# Shaping a helical minibinder against a DUF424 protein

The starting design is a 72-residue helical minibinder that lays its first two helices across the strands of its target, a DUF424 domain-containing protein from the TACK group. The loop between those helices reaches toward a short target helix.

Target sequence: MSDDGFIARTIRYEGNLMVNICDEELLGKTVKDGALEMHISADYFGGENVNSEEALELIRRSQIVNLAGTRIVERTLEAKLASPLAVKKINSTFFLMIYKFNG

Starting design: DSLMEFALFHLAKQVKSESANQDQLVWEIEGIAPYIKDPEKKKQLKDILLEAYDRGKLDEETALEVYKKYFQ

Folding the sequences together gives this model.
């Protein structure tokens, strides 16, 4: 249960879907590594509680995906939904952005 | 086409958001910029970068770095 909780926010625009998902424990926190800083804001990531299966389905459906947290990023890579080369790391936390501009 | 409009619209909105910070905005700009083929949309992204700087969301060094990388 603790390893399976995420927060997902969806935004719709003219038939396109964006989903912003973070590990639930990271919501509202700031991840910092030297000069690099990422705030995991409720304004960007705040939304519904979802489990892993629901999160992955949202990622599959969405044309723009923004992920904050090692758990959601690892699940996404395991499902082969993104390249590990696109992962951004700040301290020990992973972030991933997917834009599906070709479909 | 409408997806690129969505990405630019959302980013422009985030530049105005009180909670957005520099590294998040840079992350989004860097995610969008390589996919823009249309010069008009490239200019739109450049204008968003400059507005982020004008609003104090980006420091001068970072704004110049991003500008040089994607818009020169």
């Amino acid at each position: 249960m603790s390893d399976d909780g995420f927060i997902a926010r969806t935004i719709r625009y003219e038939g396109n879907l964006m989903v912003n998902i973070c590990d639930e424990e990271l919501l509202g926190k700031t991840v910092k590594d030297g000069a690099l800083e990422m705030h995991i804001s409720a304004d960007y990531f705040g939304g519904e509680n979802v489990n892993s299966e629901e999160a992955l389905e949202l990622i599959r459906r969405s044309q723009i995906v923004n992920l904050a947290g090692t758990r959601i990023v690892e699940r996404t890579l395991e499902a082969k939904l993104a390249s590990p080369l696109a992962v951004k790391k700040i301290n020990s936390t992973f972030f991933l952005m997917i834009y599906k501009f070709n479909g | 086409d409408s997806l690129m409009e969505f990405a630019l619209f959302h980013l422009a909105k985030q530049v105005k958001s009180e909670s957005a910070n520099q590294d998040q905005l840079v992350w989004e700009i860097e995610g969008i910029a390589p996919y823009i083929k249309d010069p008009e949309k490239k200019k739109q992204l450049k204008d968003i970068l400059l507005e982020a700087y004008d609003r104090g969301k980006l420091d001068e060094e970072t704004a110049l770095e991003v500008y040089k990388k994607y818009f020169q």

Every structure and outcome here is a computational prediction, and no binding was measured. Each mutant is made from the running best and compared with it. Mutated residues always belong to the binder.

## Helix 1 and its neighbors

The first mutant combines A7I and I32W. A7 only grazes target I64, Y99 and F101, while I32, on helix 2, rests against target Y99. The predicted effect is negative. The model cannot place this binder with confidence, so there are no new contacts to read. Enlarging two side chains near the same tyrosine may crowd it.

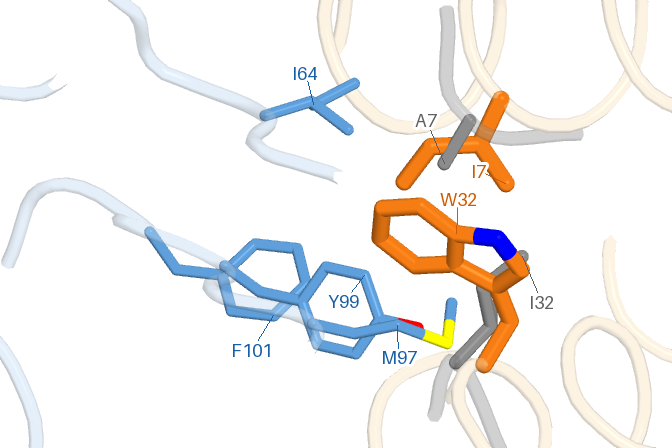
A7I and I32W beside target I64, M97, Y99 and F101, with old side chains in gray, new ones in orange and target residues in blue. Here and below, any dashes link polar atoms that lie close in one sampled model; the discussion ignores those that don't recur across predictions.

Next come F6A and S17A. F6 nestles among target I11, Y13, N16, L17, M18 and I64, and S17, in the loop, hydrogen-bonds to target D43. This mutant is predicted to bind worse. A6 reaches only target Y13, N16 and M18, and A17 has no hydroxyl to offer the aspartate. Either loss could be responsible.

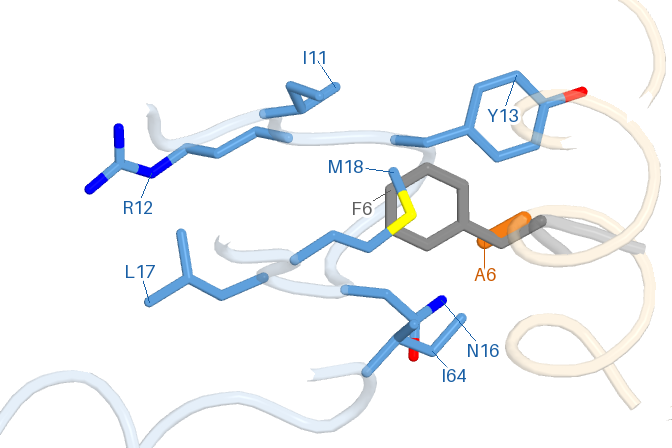
F6A among target I11, Y13, N16, L17, M18 and I64.

E5Q neutralizes a glutamate that touches target Y13 and lies near the like charge of target E14, while A7P replaces the lightly engaged alanine. The modelled interface deteriorates, and no reliable pose emerges. Proline lacks the backbone NH that a helix needs, so it may mask any benefit of removing the charge.

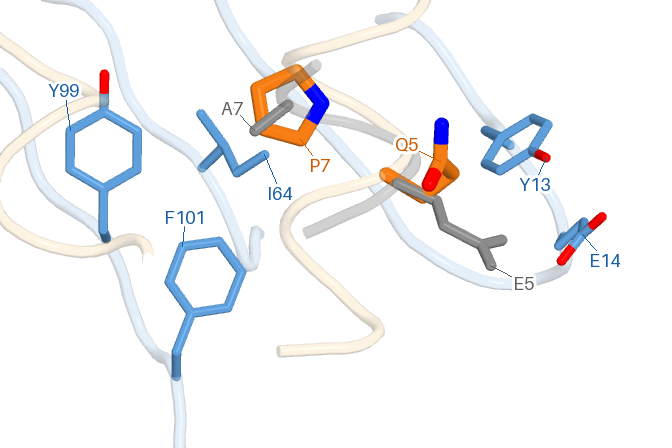
E5Q and A7P near target Y13, E14, I64, Y99 and F101.

F6Y adds just a hydroxyl to the ring seated between target Y13, M18 and I64. The change is computed to be unfavorable. Y6 keeps those partners and target I11 but loses target N16 and L17, suggesting that the pocket fits phenylalanine closely and has no use for a polar tip.

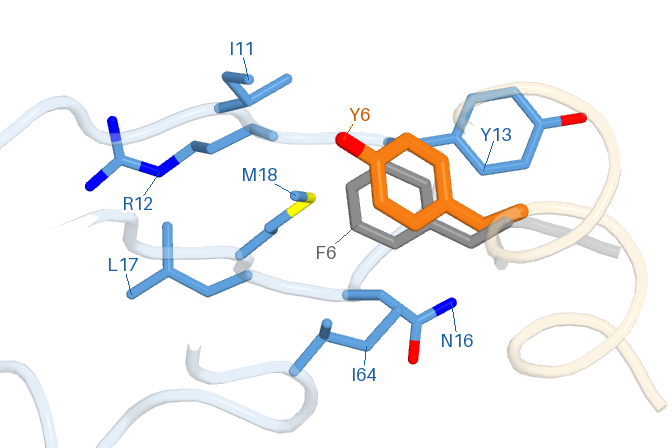
F6Y in the pocket formed by target I11, Y13, N16, L17, M18 and I64.

Near the start of helix 1, L3R replaces a leucine lying against target N16, Q63, I64, K100 and F101. The predicted effect is neutral, and the starting design remains the running best. R3 still touches target Q63 and F101 and hydrogen-bonds to the backbone of target K100, which may offset the packing it gives up.

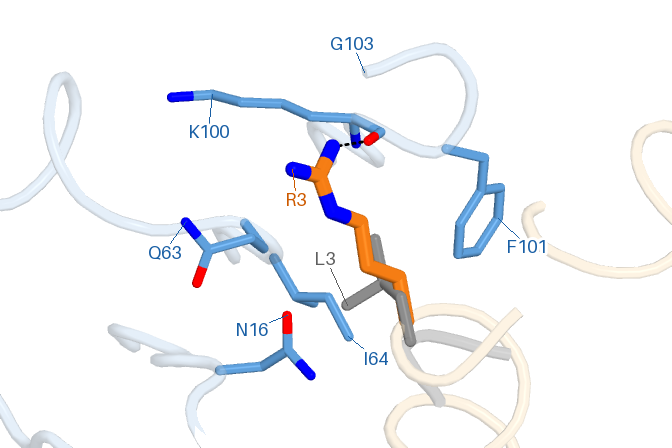
L3R beside target N16, Q63, I64, K100 and F101.

## The connecting loop

S19N changes another loop serine that hydrogen-bonds to target D43. By the model, binding is about as likely as before, and the mutation is not kept. N19 drops that bond and leans on target S41 instead, so the bond appears dispensable.

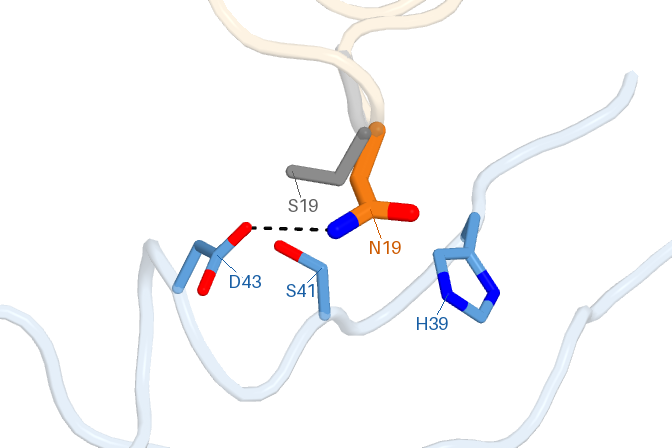
S19N near target H39, S41 and D43.

## The target-facing side of helix 1

F6R and F9Y alter two phenylalanines, the one in the pocket and a neighbor that rests on target Y13. The pair is predicted to bind worse, with no trustworthy placement on the target. Putting a charge into a largely nonpolar pocket is a plausible cause, though F9Y may contribute.

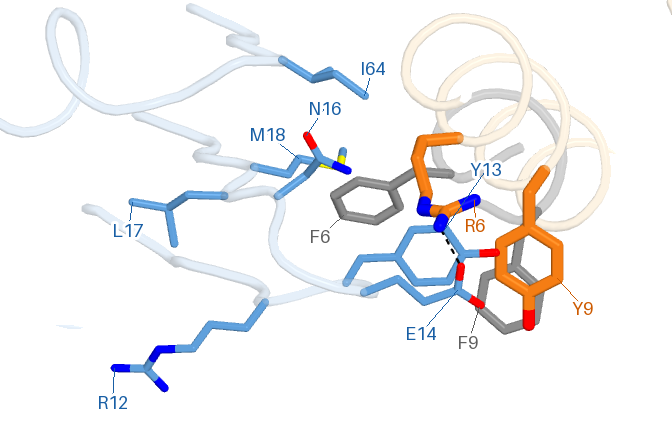
F6R and F9Y near target Y13, N16, L17, M18 and I64.

S2W replaces a serine that hydrogen-bonds to target N16, and A7Y puts a ring where alanine brushes target I64, Y99 and F101. This mutant is far less likely to bind, by the model, which again settles on no clear pose. Two bulky rings may keep helix 1 from seating, but there are no contacts to confirm it.

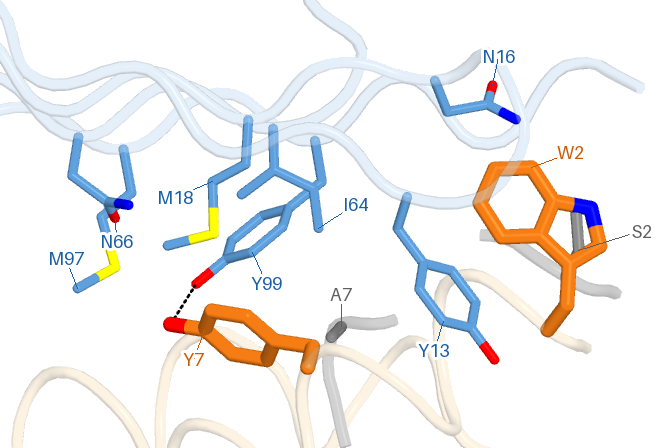
S2W and A7Y near target N16, I64, N66, M97 and Y99.

L3V shortens the leucine that spans target N16, Q63, I64, K100 and F101. The modelled interface improves greatly, and this mutant becomes the running best. V3 retains target Q63, I64 and F101, while binder Q24 gains a hydrogen bond to target Y44. A compact side chain may let the helix settle better, although the contacts alone do not explain so large a gain.

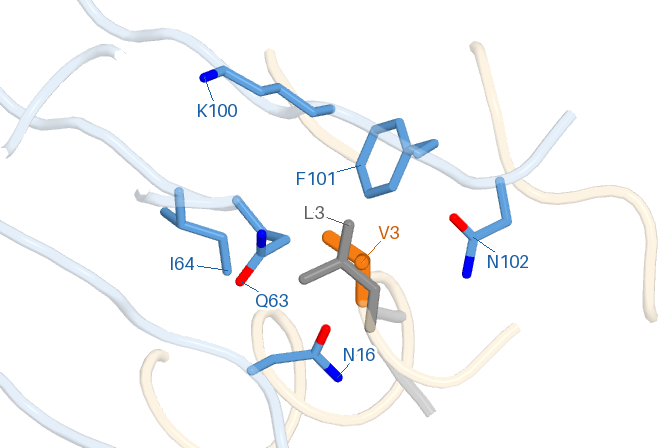
L3V beside target N16, Q63, I64, K100 and F101.

With V3 in place, A7 touches target Y99 and Q14 touches target Y44; the next mutant carries A7R and Q14E. Predicted binding is essentially unchanged, so neither is kept. R7 hydrogen-bonds to target Y44, N66 and Y99, and E14 stays against target Y44, but binder Q24 loses its bond to that tyrosine. The cost of stripping water from charged groups may cancel the new bonds. Position 7 can evidently hold a long, flexible side chain.

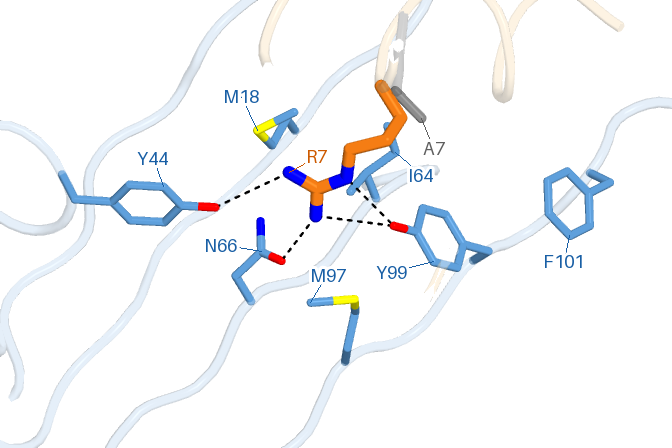
A7R among target Y44, I64, N66 and Y99.

F6W enlarges the pocket residue, which in the running best also touches target R12. The predicted effect is strongly negative. W6 holds on to target I11, Y13, M18 and I64 but loses target R12, N16 and L17. The larger ring probably cannot sit as phenylalanine does.

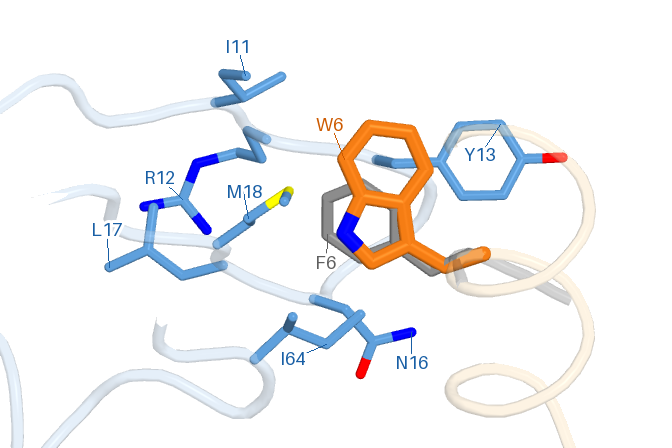
F6W against target I11, R12, Y13, N16, L17, M18 and I64.

F6M makes the same pocket residue flexible, and H10D replaces a histidine lying on target M18 and Y44. Together they are computed to be unfavorable. M6 no longer reaches target I11 or R12, while D10 gains a hydrogen bond to target Y44. Methionine may fill the pocket less completely than a flat ring.

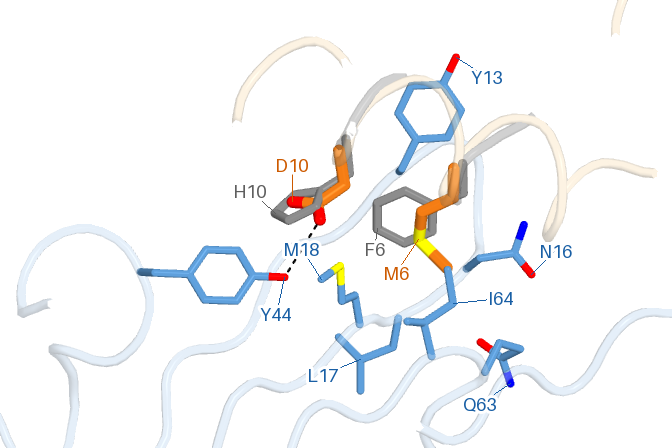
F6M and H10D near target Y13, N16, L17, M18, Y44 and I64.

## The surface around target Y44 and E37

H10D, again replacing the histidine on target M18 and Y44, now comes with N21T, at a loop position that only skims target E37, M38 and H39. This mutant is predicted to bind better and takes over as the running best. D10 keeps both partners and hydrogen-bonds to target Y44, whose hydroxyl suits a carboxylate. T21 rests on target E37 and H39 and bonds to the E37 backbone, while binder S19 gains a bond to target S41. Either mutation could supply the gain, and the result points to F6M as the likelier liability in the previous mutant.

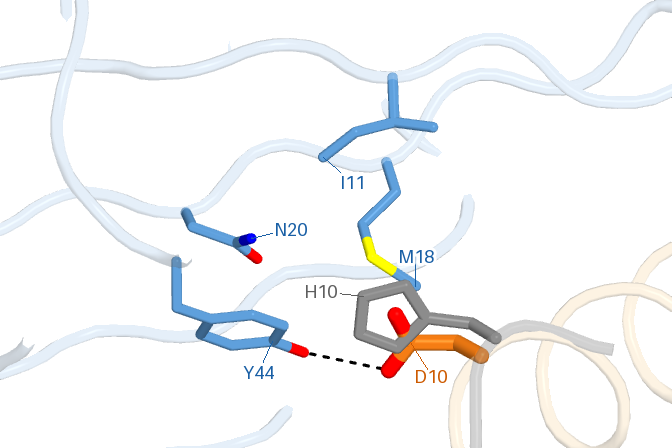
H10D beside target I11, M18, N20 and Y44.

## Helix 2 and the helices beyond it

D23E lengthens an aspartate that touches target L36 and hydrogen-bonds to the backbone of target E37. It is paired with E28M, where the glutamate lies on target M97. The modelled interface improves, and both mutations join the running best. E23 leaves its old partners for a salt bridge with target K88, presumably helped by its extra reach. M28 makes only glancing contact with target Y44, M97 and Y99, though removing a charge beside them may also help.

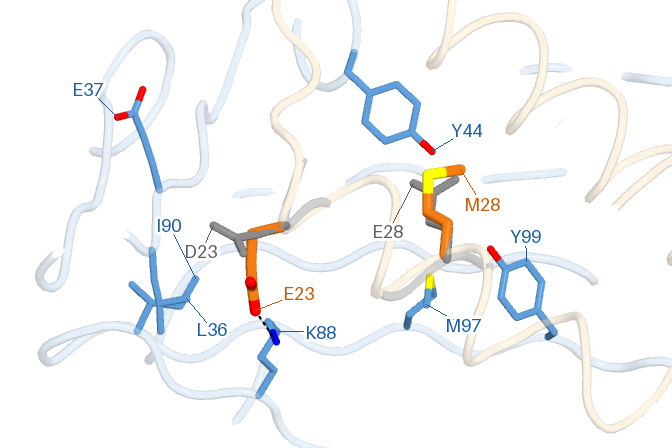
D23E and E28M near target L36, E37, Y44, K88, M97 and Y99.

W27M replaces a tryptophan spread over target M38, K88, F95, L96 and M97, while E40A changes a helix 3 residue with no lasting target contact. The predicted effect is negligible, and the running best stands. M27 keeps target K88, F95 and M97, and binder M28 now lies against target M97, perhaps compensating for the smaller side chain.

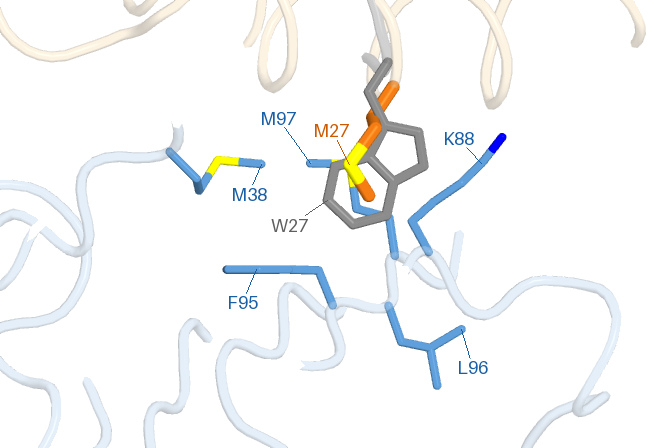
W27M over target M38, K88, F95, L96 and M97.

The same tryptophan substitution, W27M, is then combined with L64E on helix 4, also away from the target. This mutant is predicted to bind about as well as the running best and is not adopted. M27 and M28 make the same contacts as in the previous mutant, suggesting that this patch accepts a flexible hydrophobic side chain as well as a ring.

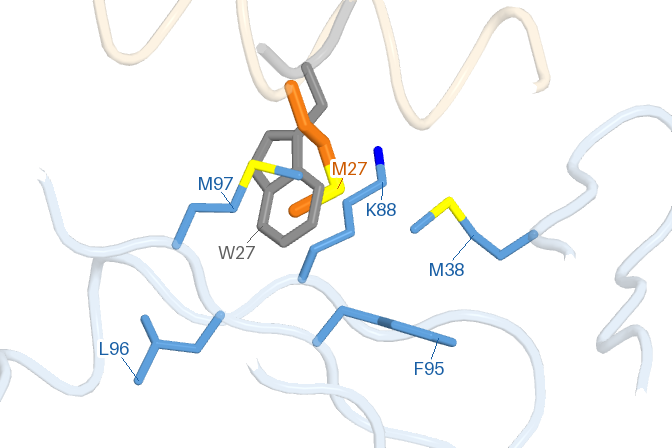
W27M against target M38, K88, F95, L96 and M97.

## The pocket and the patch around target F101

F6I puts a branched side chain in the phenylalanine pocket, and A7L enlarges the alanine, which now touches target Y99 and F101. The modelled interface deteriorates sharply. L7 adds target I64, but I6 reaches only target Y13, N16 and I64. Binder F9 also leaves target Y13, and binder K13 comes near the like charge of target R9. A poorly filled pocket is a likely cause, though A7L may share the blame.

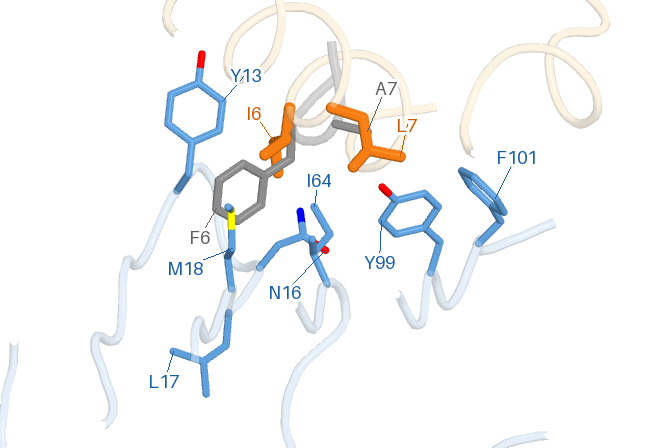
F6I and A7L near target Y13, N16, M18, I64, Y99 and F101.

F6P places proline in the pocket, and Y35F removes the hydroxyl from a helix 2 tyrosine resting on target F101. The combination is computed to be highly unfavorable. F35 keeps that partner and adds target Y99, whereas P6 loses target I11, R12 and L17, and binder A7 pulls away from target Y99 and F101. Proline probably both underfills the pocket and distorts the helix.

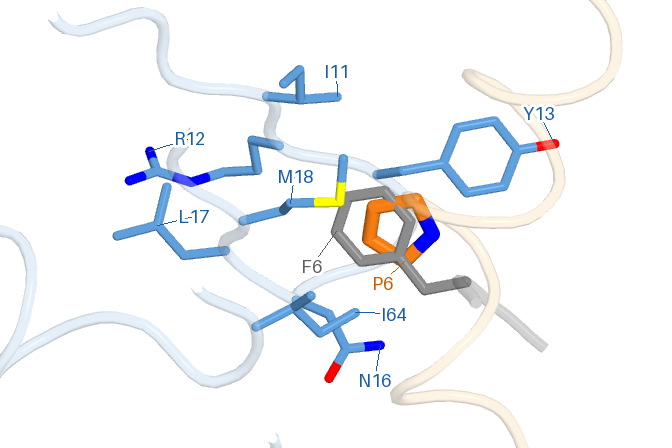
F6P among target I11, Y13, N16, L17, M18 and I64.

## The resulting interface

The best design overall carries L3V, H10D, N21T, D23E and E28M. It has a confidently modelled pose and is predicted to bind far better than the starting design.

Final design: DSVMEFALFDLAKQVKSESATQEQLVWMIEGIAPYIKDPEKKKQLKDILLEAYDRGKLDEETALEVYKKYFQ

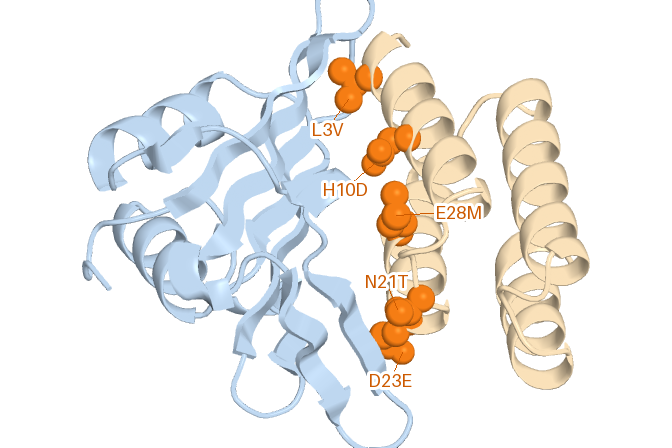
The final complex, with the target in pale blue, the binder in pale orange and the side chains that differ from the start as orange spheres.

Above all, the predictions favor phenylalanine at binder position 6, in the pocket lined by target I11, Y13, M18 and I64. Every mutant that replaces it fares worse in the model, including those with tyrosine or tryptophan as the only change. At position 3, they favor compact valine over leucine or arginine against target Q63, I64 and F101.

The favored polar contacts are aspartate at position 10 for target Y44, threonine at 21 for the target E37 backbone, and glutamate at 23 for target K88. These arrive in pairs, D10 with T21 and E23 with M28, so their individual worth is uncertain. Position 27 appears to suit a sizeable hydrophobic side chain, either tryptophan or methionine, over target F95 and M97.

The predictions argue against proline within helix 1 and against replacing A7 with a bulky hydrophobic residue, though each is seen only alongside another mutation. They also give little reason to add hydrogen bonds for their own sake, since those made by arginine at positions 3 and 7 come with no net predicted gain.